The surface covered by the binder lay mostly near the C-terminal end of the target sequence, where strands and loops presented a mixture of aliphatic, small polar and charged side chains. The target was a carboxypeptidase family protein from Pedobacter, or possibly one domain of it, and the binder was a nanobody (VHH) of 123 residues.

Target sequence: MKTLKTTIAGLTVISLTLFAFTQIKKGGIRGRITPVEGVQEIQVISGKDTLRLAAGNGNFQFNNLKAGTYKVWIKTNLPYKEYTLQEVPVIDSATTDIGQIKLLQN

Starting nanobody: EVQLVESGGGLVQAGGSLRLSCAASGFTFSSYGMGWYRQAPGKQRVVVASIGSNYYLIYSNSVKGRFTISRDNAKNTVYLQMNSLKPEDTAVYYCAKGKGGRVGYGVEDMDYWGQGTQVTVSS

A model of the two together, with the target as the first chain:
Amino acid sequence: MKTLKTTIAGLTVISLTLFAFTQIKKGGIRGRITPVEGVQEIQVISGKDTLRLAAGNGNFQFNNLKAGTYKVWIKTNLPYKEYTLQEVPVIDSATTDIGQIKLLQN
Amino acid sequence: EVQLVESGGGLVQAGGSLRLSCAASGFTFSSYGMGWYRQAPGKQRVVVASIGSNYYLIYSNSVKGRFTISRDNAKNTVYLQMNSLKPEDTAVYYCAKGKGGRVGYGVEDMDYWGQGTQVTVSS
């Protein structure tokens, strides 16, 4: 009777397959913000997930983002206006380049 | 009728460069996202690079830093500049039109495809 061995082997194979299947390579977002002195913080937001970076030299890159659509929020120092990009797509194994963002003043 | 015609493929040695072009017609080009996809023998067609009508860009991480997608809305043309080519870049390259103006990134986001152009990179 092989029922128990088959069940154990089946569960093991399914578990390993599910683990390998869930190891999806994630995506990223990058860009450049000028002037550098205007940037306080950059956030990328999708649902409840929020990642934050201080963009020291104006260039930024977020890695390991789950696939989905993100809001990119650039928090600024006075006198620069805050800036938000909506509907920035992220896909697995790829990087979304939002280009150069030039901050505006009031 | 929508038409996408790729050109610029060929045989090149590793480390070399190629520039692909895709001439588009039959739709308002500037209103839609465009992309380059590739398919190696026995593999699925996958994104290489995509560009939205708002010029947001997506690059596969395997080509980031080496390939550049661009578009010329006055000429209804999308380009792929391929530098530092590797043997693993060997594939049929397809131009594709997105269903909408947002950057298209999945195969399912595309509604029209070109016939493809072969790129072969030898060592």

All the structures and outcomes here were computed, so they reflect a model's judgment of each interface and no measurement of binding. Residues are numbered sequentially along each chain, without an antibody numbering scheme. Each candidate was made from, and compared with, the working design, meaning the best so far. At first this was the starting nanobody, which the model could not place reliably on the target.

The first candidate carried Y105L in the binder's CDR3, exchanging a tyrosine with no known partner for an aliphatic side chain. The substitution was predicted to be tolerated, with no appreciable gain or loss. The binding mode stayed uncertain, and the starting design was kept.

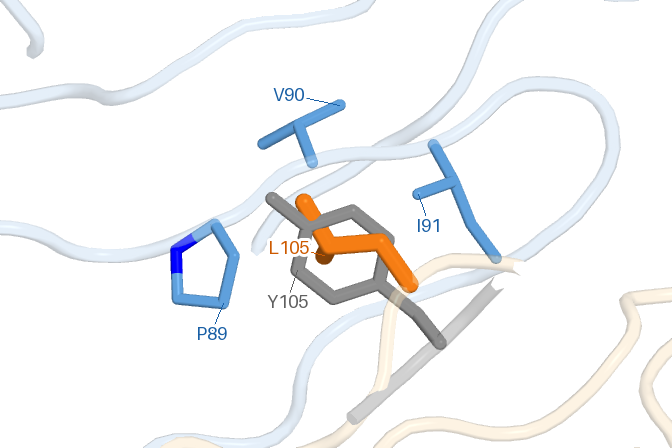
Binder substitution Y105L, with the old side chain in gray, the new one in orange and target residues P89, V90 and I91 in blue. Here and below, any dashes link polar atoms that lie close in one sampled model; the text follows the consensus of the predictions, so the two can differ.

Y105M replaced the same tyrosine with flexible, unbranched methionine. Predicted affinity was about the same, and the working design did not change. No reliable contacts emerged, but the two results together suggested that the aromatic ring offered little over other hydrophobic groups in this background.

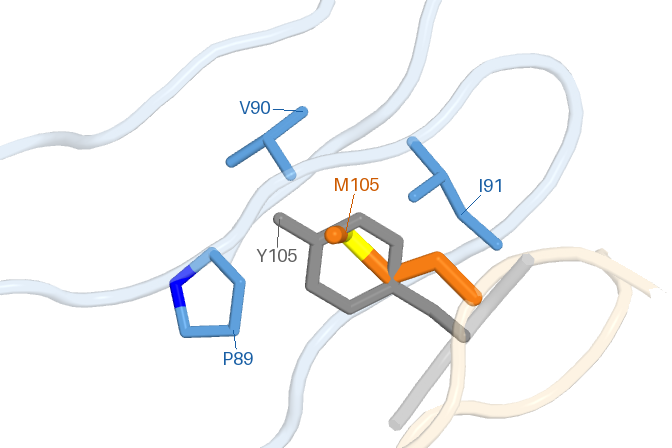
Binder substitution Y105M, shown with target P89, V90 and I91.

In CDR2, I58Y put a large phenolic ring in place of a β-branched isoleucine whose contacts were undefined. This candidate was predicted to bind worse. Its placement was also unreliable, so no particular contact could explain the loss.

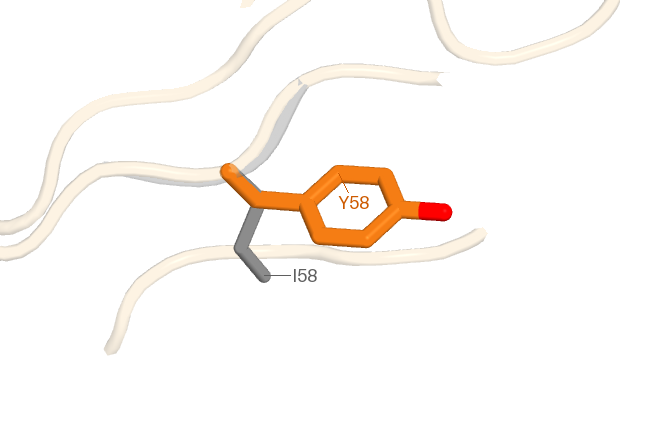
I58Y, with the old binder laid onto the new pose and no target residue near enough to draw.

The neighboring binder leucine, likewise without an assigned partner, became phenylalanine in L57F. Predicted affinity was lower, and the complex remained ill-defined. Since both residues are hydrophobic, the size or rigidity of the ring may have been responsible.

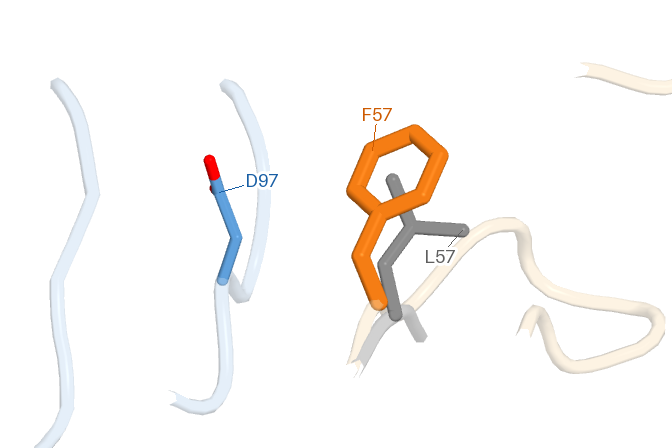
Binder substitution L57F, shown with target D97.

I58F changed the CDR2 isoleucine to an aromatic residue lacking tyrosine's hydroxyl. The substitution was predicted to be damaging, and again gave no dependable geometry. With both aromatics disfavored, the ring seemed a likelier cause than the hydroxyl.

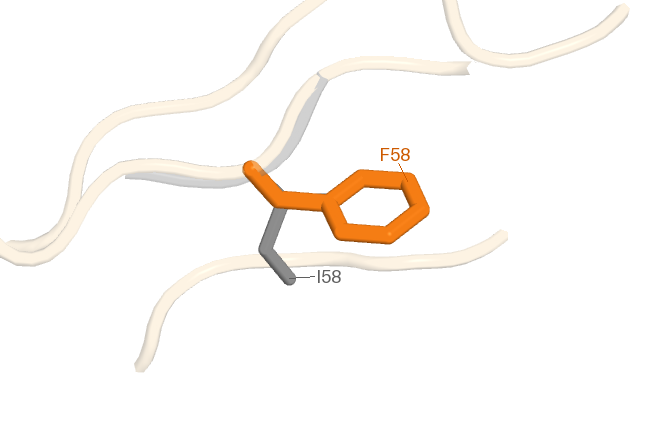
I58F, with the old binder superposed on the new pose and no target residue within drawing range.

The next candidate combined I58R with R102G, adding a positive charge to CDR2 and removing one from CDR3. Neither original residue had an established contact. The pair was predicted to destabilize the complex. No settled pose resulted, and the effects of the two substitutions could not be separated.

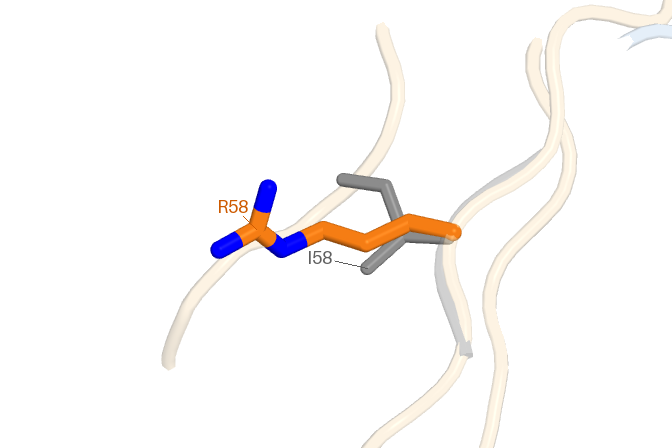
I58R, with the old binder laid onto the new pose and no target residue close enough to appear.

Y56A and Y105M together replaced two binder tyrosines of unknown role, one in CDR2 and one in CDR3. The candidate was predicted to bind worse, and its position on the target was uncertain. Because Y105M alone had been neutral, the loss pointed to Y56A, perhaps because a methyl group offered too little hydrophobic surface.

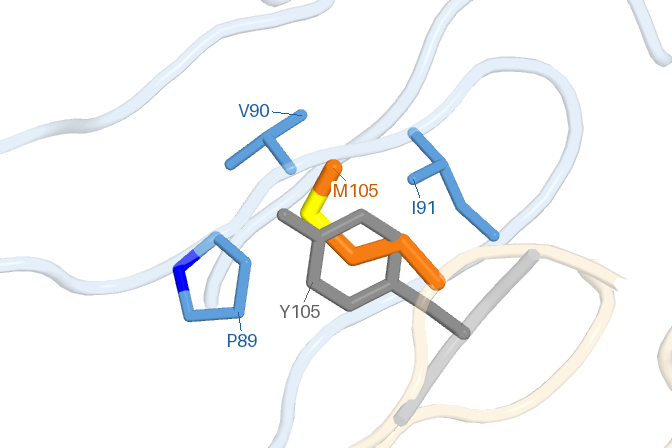
Y105M, with the old binder laid onto the new pose and target P89, V90 and I91 drawn.

Y56R exchanged that same CDR2 tyrosine for a long, positively charged side chain. Predicted affinity was lower. The model gave no trustworthy contacts, so a poor match between charge and surroundings was only one possible reading.

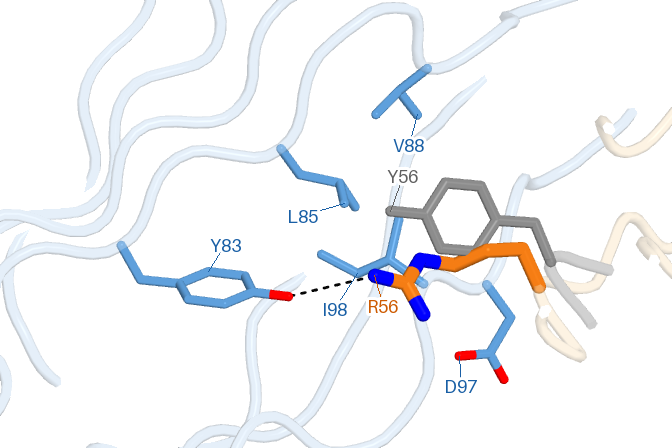
Binder substitution Y56R, shown with target Y83, L85, V88, D97 and I98.

With Y56H, the tyrosine gave way to a smaller, more polar ring. This was predicted to be damaging, and the binding mode was still unresolved. Aromatic character alone apparently did not satisfy the position. The starting nanobody remained the working design.

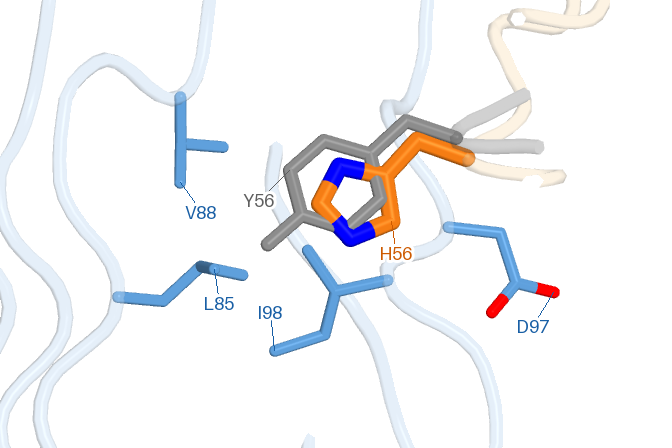
Binder substitution Y56H, shown with target L85, V88, D97 and I98.

L57K replaced the CDR2 leucine, which had no defined contacts, with a flexible side chain ending in a positive charge. The substitution was predicted to be advantageous, and this candidate became the working design. The nanobody now had a defined pose, in which the backbone of binder K57 was hydrogen-bonded to the backbone of target D97. A main-chain bond does not require lysine, so it could not by itself explain the preference. Lysine may have suited the acidic neighborhood of D97, or exposure to water, better than leucine or phenylalanine, although no salt bridge was seen there.

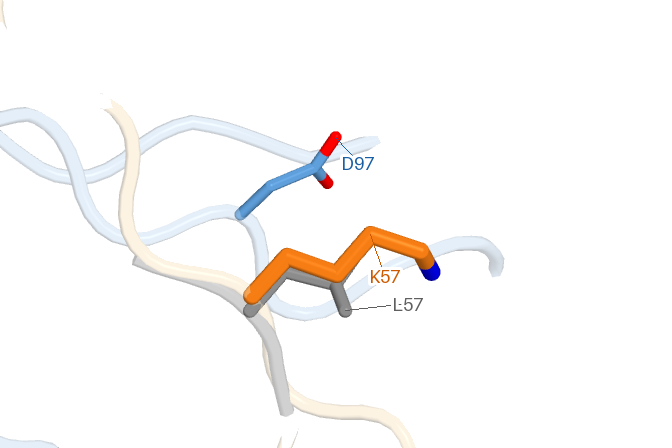
Binder substitution L57K, shown with target D97.

On this background, Y56L put a smaller, aliphatic residue in place of a tyrosine that lay against target L85 and I98. Predicted affinity was much higher, and the working design now carried both Y56L and L57K. Binder L56 rested on target T96, while N61 in the binder's framework gained a hydrogen bond to the backbone of target T95. A plausible inference was that the less bulky leucine let this stretch of the binder settle along the target strand. It also offered more hydrophobic character than alanine, arginine or histidine, though those had been tried in the earlier background.

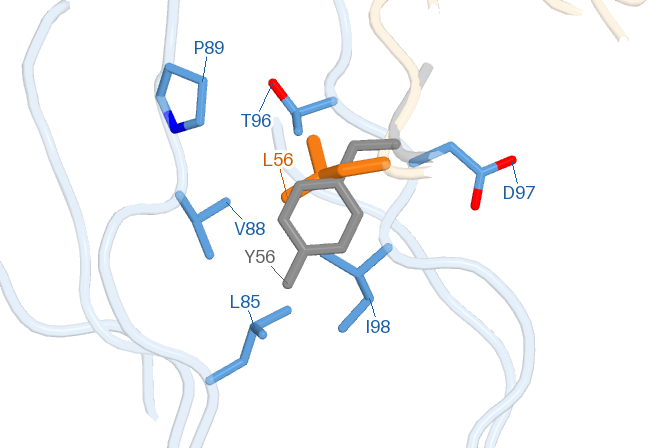
Binder substitution Y56L, shown with target L85, V88, P89, T96, D97 and I98.

K57H introduced an imidazole ring where the binder's lysine made its main-chain hydrogen bond to target D97. The candidate was predicted to bind far worse and was set aside. H57 kept the same bond, so that contact did not account for the drop. Histidine is shorter than lysine and mostly uncharged at neutral pH, which fitted the idea that this position benefited from a flexible cation.

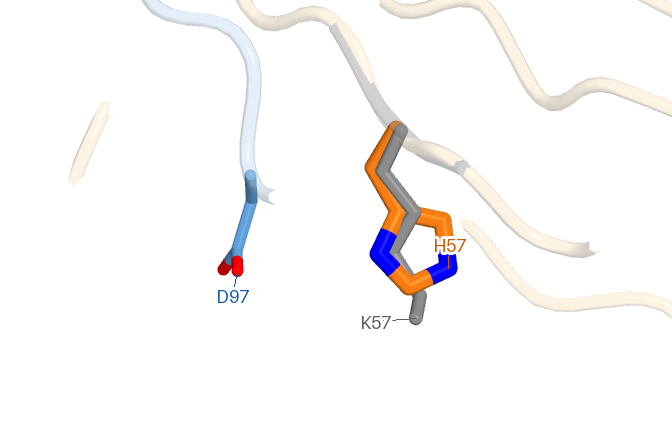
Binder substitution K57H, shown with target D97.

Another candidate paired L56Y with G106T. Binder L56 had touched target T96, whereas G106 in CDR3 had no persistent partner. Together the substitutions were predicted to destabilize the complex greatly, and neither was kept. Y56 returned to target L85 and I98, and T106 made no lasting contact. Undoing Y56L probably explained much of the loss, given its earlier effect alone, but a cost from restricting the loop's flexibility could not be excluded.

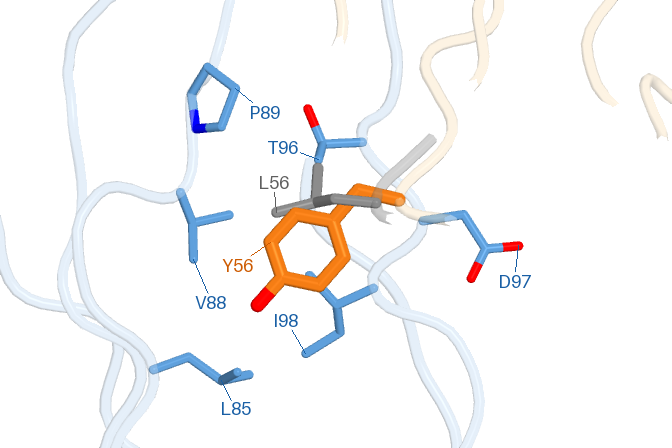
Binder substitution L56Y, shown with target L85, V88, P89, T96, D97 and I98.

R102T placed a short, neutral side chain in CDR3, where arginine formed a salt bridge with target E87. Predicted affinity was lower, so arginine stayed. T102 had no consistent contact with the target, presumably because it lacked both the reach and the charge to pair with the glutamate.

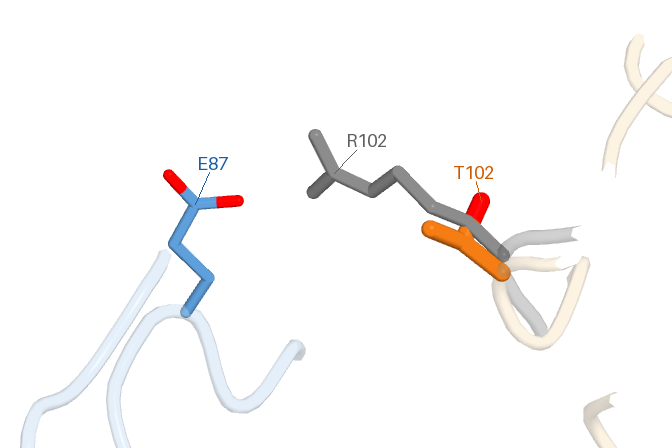
Binder substitution R102T, shown with target E87.

I58Y and R102L were then made together. Binder I58 had nestled against target I91 and T96, and R102 had paired with target E87. The combination was predicted to be severely damaging and was not carried forward. The model could no longer place the nanobody with confidence. Losing the salt bridge while crowding a site suited to isoleucine would agree with the earlier single substitutions, though the share of each was unknown.

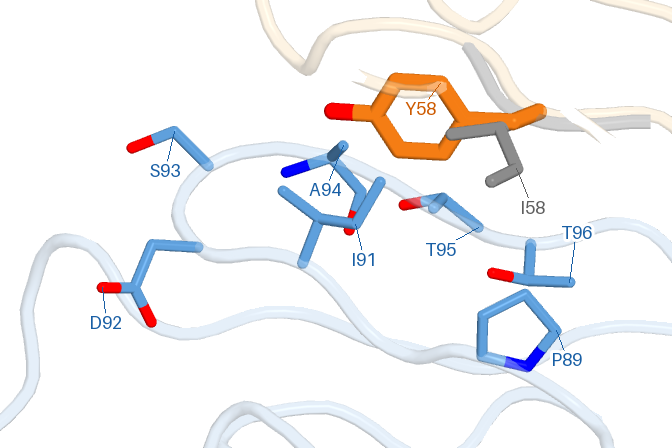
I58Y, with the variant laid onto the earlier design's pose and target P89, I91, D92, S93, A94, T95 and T96 drawn.

L56I and Y59I brought two isoleucines into CDR2. Binder L56 had contacted target T96, and Y59 had shared a backbone hydrogen bond with target T95. This candidate was predicted to bind better and became the working design. I56 now leaned on target L85, I59 preserved the backbone bond, and binder Y105 gained a contact with target P89. β-branched residues favor extended conformations, so the isoleucines may have helped the segment lie alongside the target strand. Neither was tested alone, and the credit belonged to the pair.

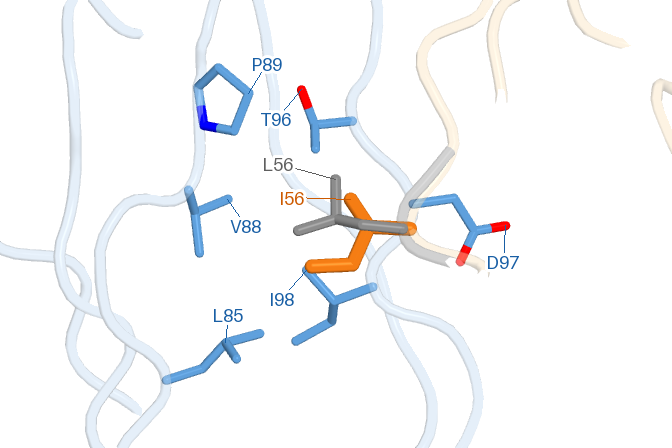
Binder substitution L56I, shown with target L85, V88, P89, T96, D97 and I98.

That candidate was the best overall. It differed from the start by Y56I, L57K and Y59I, had a confidently modelled interface, and was predicted to bind far better.

Final nanobody: EVQLVESGGGLVQAGGSLRLSCAASGFTFSSYGMGWYRQAPGKQRVVVASIGSNYIKIISNSVKGRFTISRDNAKNTVYLQMNSLKPEDTAVYYCAKGKGGRVGYGVEDMDYWGQGTQVTVSS

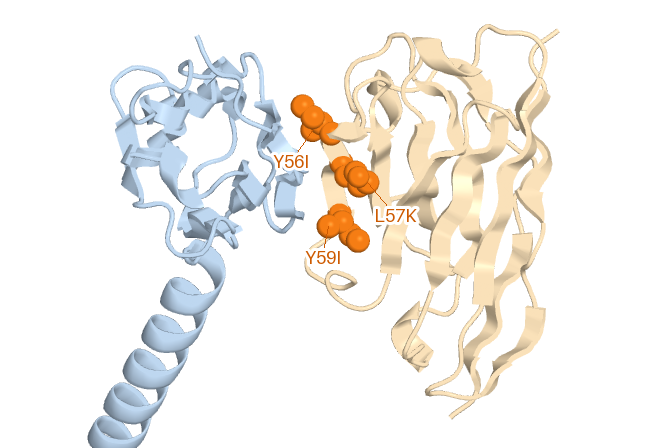
The whole final complex, with the target in pale blue, the binder in pale orange and the side chains that differ from the start as orange spheres.

Taken together, the predictions favored a binder whose CDR2 and adjoining framework ran along the target's main chain, with backbone hydrogen bonds from binder K57, I59 and N61 to target D97, T95 and S93, respectively. Binder position 56 did best with a medium-sized aliphatic residue, near target L85 or T96. Position 57 preferred lysine, and position 58 kept its isoleucine, which fitted against target P89, I91 and T96. Isoleucine at 59 was supported only in company with I56. The framework residues N61 and K64 added hydrogen bonds to target T95, but were never varied.

In CDR3, the predictions favored keeping the long, positive R102 opposite target E87. Binder V103 and Y105 covered target P89, with Y105 also reaching I91, although V103 was untested and Y105 was varied only before a pose was defined. The choices to avoid in the binder were aromatic rings at 56, 57 and 58, a charged or probably a very small residue at 56, and a neutral replacement for the arginine at 102.